# Mutations in a minibinder against a PRC-barrel protein

Target, a PRC-barrel domain-containing protein from Hyphomicrobiales: MAVEVETRPHQLIASDRVEGTAVRRANGDMIGHIERLMIDKISGKVSYAVLSFGGFLGIGTNLIPLPWGRLHYNPTFEAYELDIEDEELKRAPSFRADKDFDWGDRSQEVELHRFYGVPPYWGGF

Starting minibinder, 80 residues: SIEEEIRRIREEAKRRVARARSFEDLEEVFEDAERIIKAYRKDPRIPQHLKDLVQILYVQIHRNIYRRYKLLRAIELALR

Predicted complex (target, then binder):
């Protein structure tokens, strides 16, 4: 009984516990952390994780919206892993942490989906 | 022992984070931790389970740094 429970990862995490969770490369190098989630308020699905990258530890200066599917949770290390080349990460659409990002501006989301090659989650316009 | 040394590194990092009064203090803790972890990762004399332990502690140190950073940031914004 307990053995089967120990081999299954927990499927749920509280949203406030996702904040501050480390994002690493598979080799253990720290990229940054999750700053927040962008949840579609109609469907309840997570559309993006906002990665804090740049500065020391990825704390403070640059925010990178990532489609949720680019992150893979590693339960051994209790961290997310992101497989992205350094040059791609430097070119990723980003915004500064001290500015408000206009999530109502669909053109910015279109550019984001184009960069990552991910179909829009909204209608087929 | 190596395990005792790893525990000591974690406890020292926790104390330094709790005392941090600036973003620069936190950067020093992170840089020291990163240096130590990279050394352990490439040392063939260290068993894999201890390398895994070091990586788990590294993630825990990062979370502690993040929480302290948010506190210092909140204080800074409140004083403006």

The site combined a strand surface around target Thr21, Arg24 and His33 with neighbouring loops bearing Asp29, Met30, Phe56, Leu57 and Phe77. The binder met this mixture of polar and hydrophobic groups with its second and third helices. All structures and outcomes were computed rather than measured, so every effect on binding is a prediction.

## Step 1. F23P/Q55E

The binder mutations F23P/Q55E improved the modelled interface over the starting design and gave the current lead. On helix 3, Gln55 had hydrogen-bonded to target Arg24; Glu55 formed a salt bridge instead and still lay against target Phe77. Position 23, on helix 2, only grazed target Phe56 as either residue. The charge pair was the likelier cause, although neither mutation was tested alone.

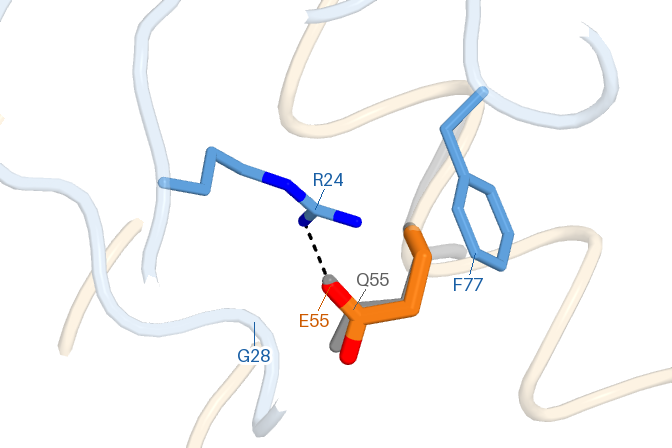
Q55E beside target Arg24, Gly28 and Phe77, with the old side chain gray, the new one orange and target residues blue. Only one of the repeated predictions is pictured each time, with dashes for its possible hydrogen bonds; some don't hold up in repeat predictions, and the text doesn't count them.

## Step 2. L26V/I65S

With L26V/I65S the modelled interface deteriorated, and both mutations were dropped. Shortening Leu26 to valine on helix 2 left little of its contact with target Phe56. On helix 3, Ser65 still met target Leu57 but offered less nonpolar surface than isoleucine. Either change could have left this hydrophobic loop less well covered.

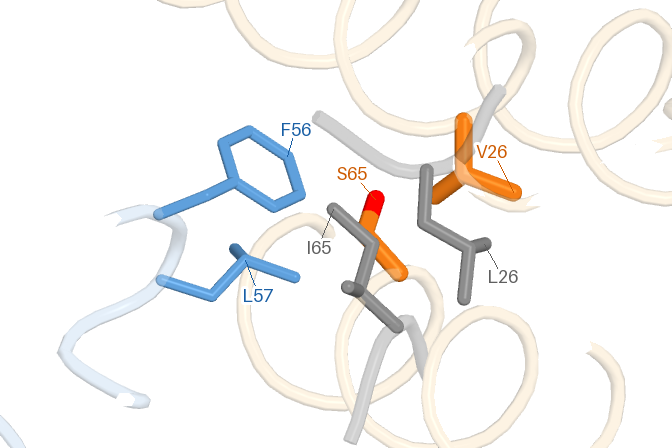
L26V and I65S with target Phe56 and Leu57.

## Step 3. V59S

V59S improved the modelled interface and was carried forward. On helix 3, valine had rested against target Arg24 and Ala79, whereas serine hydrogen-bonded to Arg24 and the backbone of target Phe77. Binder Glu55 added a backbone hydrogen bond with Arg24, and binder Tyr58 settled against the same arginine. This network apparently outweighed lost packing on target Phe56 and between binder Asp52 and target Phe77.

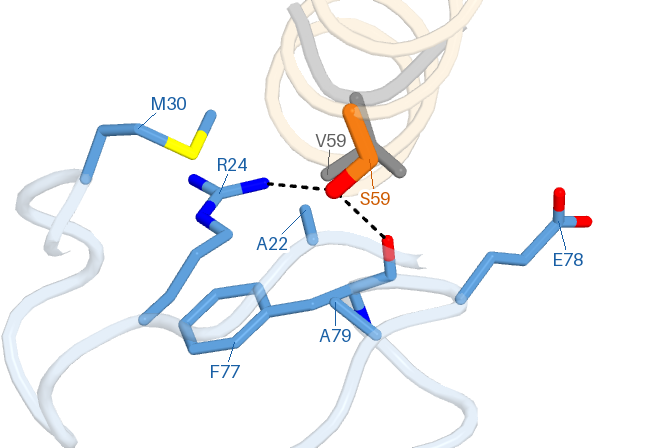
V59S among target residues including Arg24, Phe77 and Ala79.

## Step 4. Y58T

The modelled interface deteriorated sharply with Y58T, which was rejected. Tyr58, on helix 3, had lain against target Arg24 and Met30, and the variant could not be placed reliably on the target. A short, branched threonine probably could not span the surface covered by the ring.

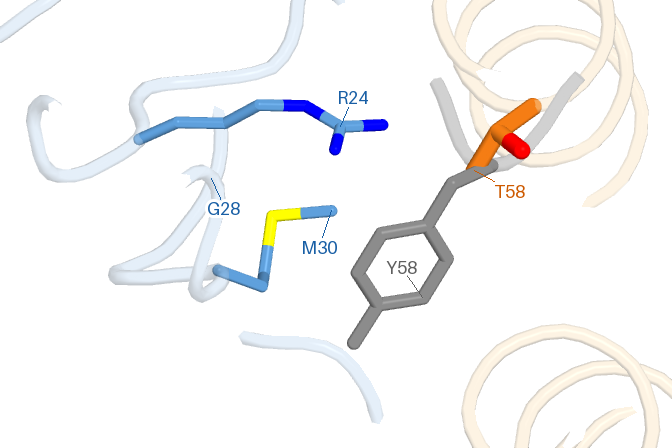
Y58T near target Arg24, Gly28 and Met30.

## Step 5. Y58Q

Y58Q caused a large deterioration of the modelled interface, leaving the current lead unchanged. No dependable binding arrangement emerged. Glutamine reaches farther than threonine, which suggested that target Arg24 and Met30 needed the broad face of tyrosine as well as its length.

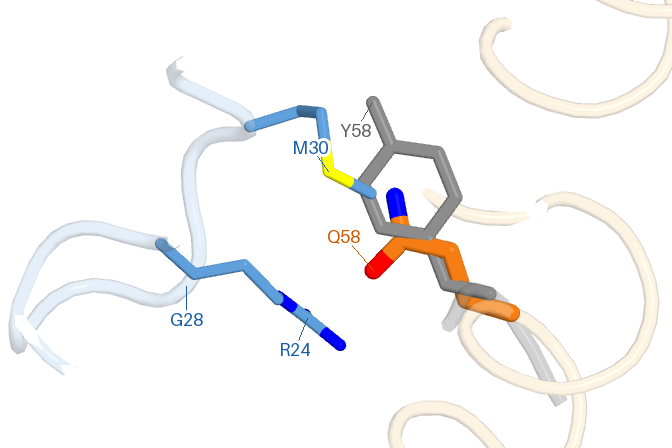
Y58Q overlaid on the earlier design's pose, with target Arg24, Gly28 and Met30.

## Step 6. R41D

After R41D, the modelled interface deteriorated severely, and the mutation was discarded. From helix 2, Arg41 had formed a salt bridge with target Asp29, packed against target Gly28 and hydrogen-bonded to its backbone, despite the nearby positive charge of target Arg24. The variant's placement was uncertain. Aspartate presumably forfeited those interactions and repelled Asp29.

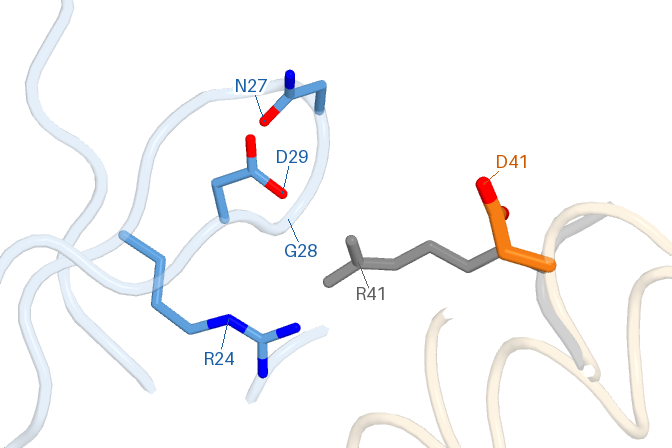
R41D superimposed on the earlier design's pose, with target Arg24, Gly28 and Asp29.

## Step 7. R41K/D52P

The pair R41K/D52P made the modelled interface deteriorate and was not kept. Lys41 hydrogen-bonded to the backbone of target Asn27 but lacked arginine's contacts with target Gly28 and Asp29, hinting that charge alone was insufficient. Pro52 touched target Thr76 as aspartate had, though proline may have disturbed helix 3. The two effects could not be separated.

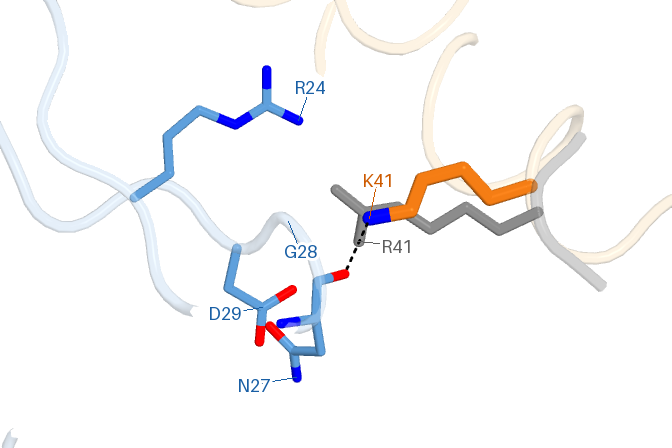
R41K facing target Arg24, Asn27, Gly28 and Asp29.

## Step 8. L26M

On introducing L26M, the modelled interface deteriorated, so leucine stayed. In the current lead, Leu26 sat against target Leu57; methionine merely brushed target Phe56. Binder His62 also lost contact with target His33, although new contacts appeared elsewhere. Leucine's shape may have fitted the loop better than the more flexible methionine.

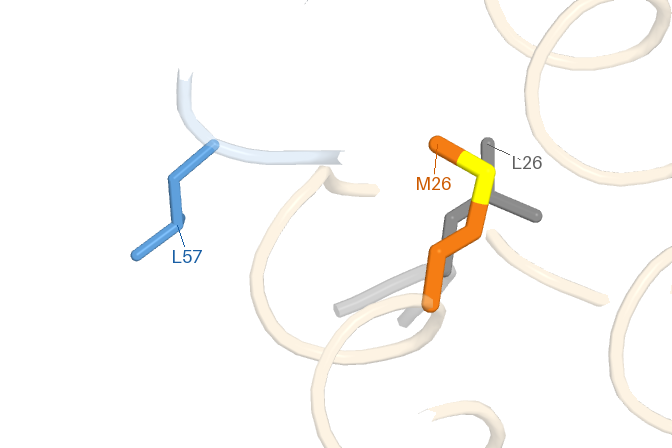
L26M next to target Leu57.

## Step 9. P23H/F30Y

P23H/F30Y left the modelled interface essentially unchanged and was not adopted. On helix 2, His23 lost proline's marginal contact with target Leu57, while Tyr30 kept the ring against target Met30 and also reached target Phe56. The changes either offset each other or mattered little.

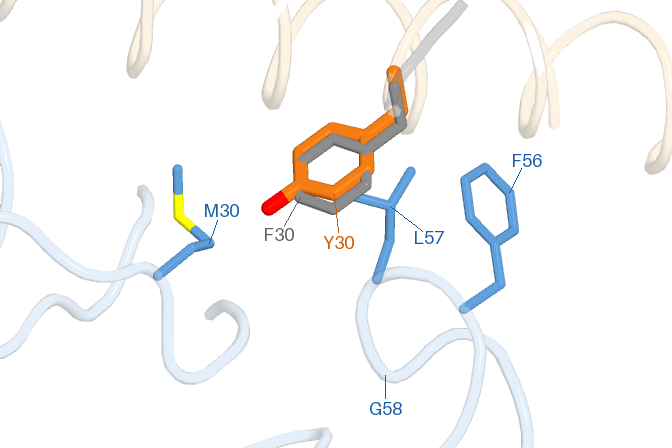
F30Y with target Met30, Phe56, Leu57 and Gly58.

## Step 10. R41L

Under R41L the modelled interface deteriorated greatly, and the current lead stood. No trustworthy complex was predicted. Leucine removed the like charge near target Arg24, but its side chain could neither pair with target Asp29 nor hydrogen-bond to target Gly28. Those polar interactions seemed worth more than relief from repulsion.

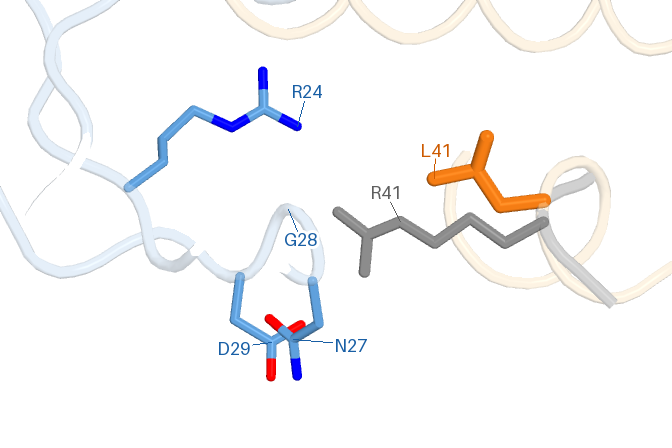
R41L laid onto the earlier design's pose, with target Arg24, Gly28 and Asp29.

## Step 11. E55Y

E55Y brought a steep deterioration in the modelled interface and was rejected. Tyrosine lay against target Arg24, Gly28 and Phe77 but gave up glutamate's salt bridge and backbone hydrogen bond with Arg24. Binder Arg41 lost its hydrogen bond to Gly28, and binder Tyr58 its packing on Arg24. The bulky ring apparently disrupted this cluster, and a new salt bridge from binder Glu34 to Arg24 did not compensate.

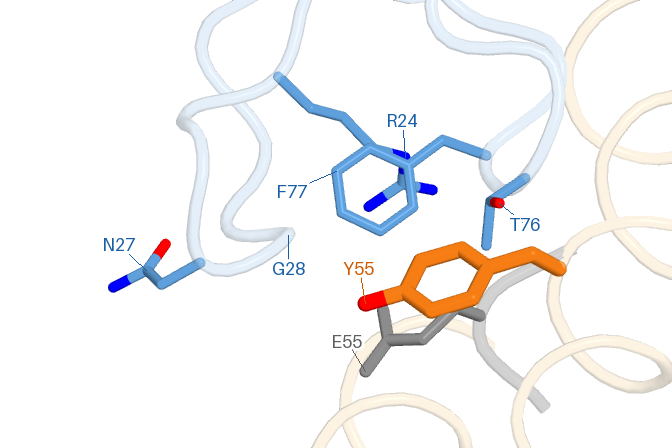
E55Y amid target residues including Arg24, Gly28 and Phe77.

## Step 12. Q60M

With Q60M the modelled interface held roughly steady, and glutamine was retained. Gln60, on helix 3, had hydrogen-bonded to target Glu78, whereas methionine found no lasting partner. That bond therefore appeared to contribute little.

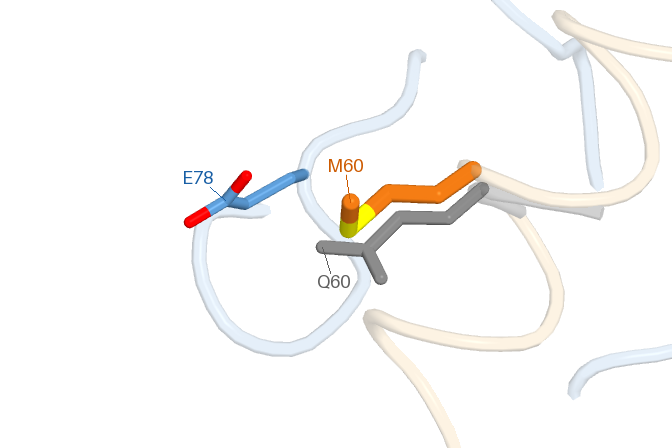
Q60M and target Glu78.

## Step 13. I56A

The modelled interface improved with I56A, which became part of the current lead. On helix 3, isoleucine had contacted target Phe77 and Glu78; alanine kept only Glu78. Binder Glu27 regained contact with target Phe56, but it had also done so in poorer variants. A smaller side chain may have eased the fit, although the contacts alone did not explain the gain.

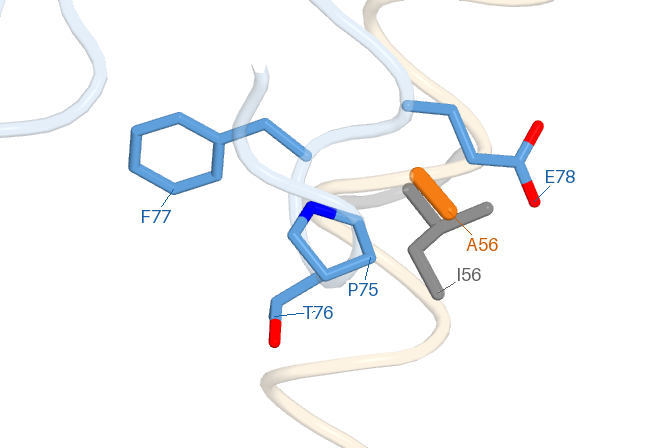
I56A beside target Pro75, Thr76, Phe77 and Glu78.

## Step 14. R41I/A56T

Combining R41I/A56T made the modelled interface deteriorate sharply, and neither mutation was kept. The variant had no reliable position on the target. Ile41 could not reproduce arginine's polar bonds to target Gly28 and Asp29, and Thr56 added bulk where alanine had met target Glu78. Earlier replacements made position 41 the stronger suspect, without excluding a cost from threonine.

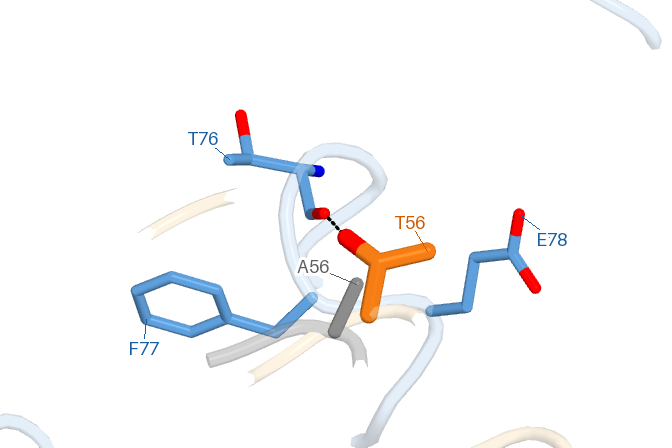
A56T with target Thr76, Phe77 and Glu78.

## Step 15. Q60R

Q60R made no appreciable difference to the modelled interface and was set aside. Arginine replaced the hydrogen bond to target Glu78 with a salt bridge. Since neither removing this interaction nor adding charge mattered much, binder position 60 appeared tolerant.

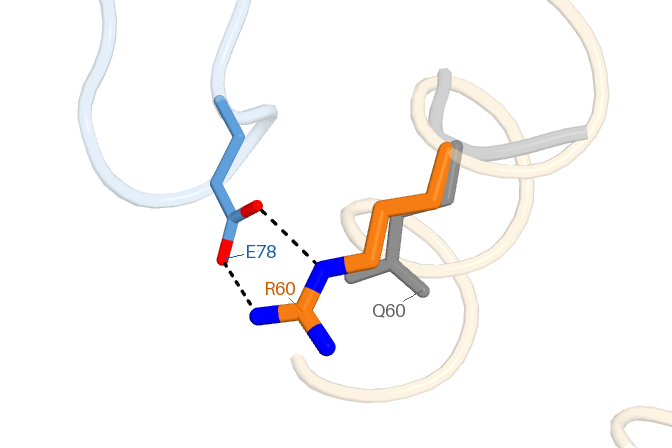
Q60R opposite target Glu78.

## Step 16. R67L

After R67L the modelled interface was much as before, and the current lead was retained. Neither side chain at this helix 3 position engaged the target consistently, which probably explained the indifference. Nearby, binder Arg63 exchanged its hydrogen bond to target Thr21 for packing against target Arg17.

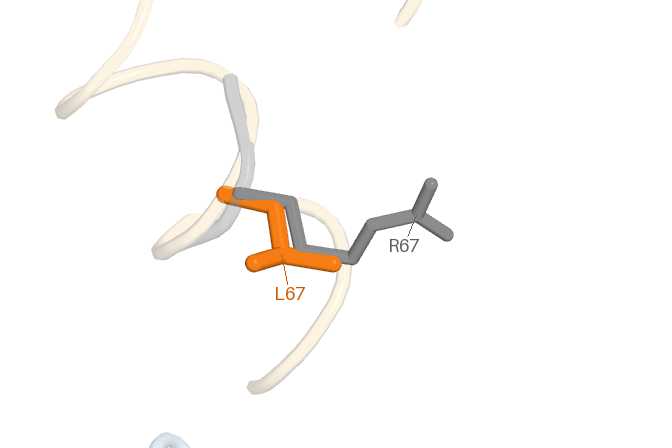
R67L, with no target residue close enough to be drawn.

## Final design

The best design carried F23P/Q55E/I56A/V59S. Its modelled interface was greatly improved over the start and was predicted with confidence.

Final sequence: SIEEEIRRIREEAKRRVARARSPEDLEEVFEDAERIIKAYRKDPRIPQHLKDLVEALYSQIHRNIYRRYKLLRAIELALR

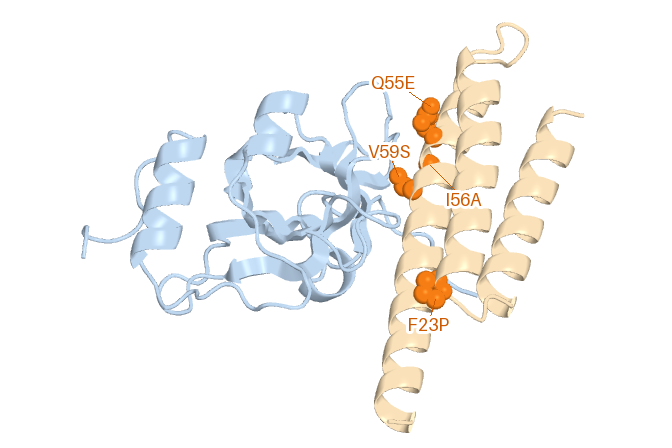
The final complex, with the target pale blue, the binder pale orange and side chains that differ from the start as orange spheres.

## What the target wants from a binder

The predictions favored a binder organized around target Arg24: glutamate at binder position 55 to pair with its charge, serine at 59 to link it to the target Phe77 backbone, and tyrosine at 58 to cover it and target Met30. They also favored arginine at binder position 41, engaging target Gly28 and Asp29, and a small alanine at 56. Binder Phe30 and Ile65 supplied hydrophobic cover for target Leu57, and leucine was preferred at binder position 26. Binder His62, Arg63, Tyr66 and Tyr69 extended the interface but were never varied, while positions 60 and 67 tolerated the replacements tried.

The predictions argued most strongly against acidic or aliphatic residues at binder position 41, smaller polar residues at 58, and a bulky ring in place of the glutamate at 55.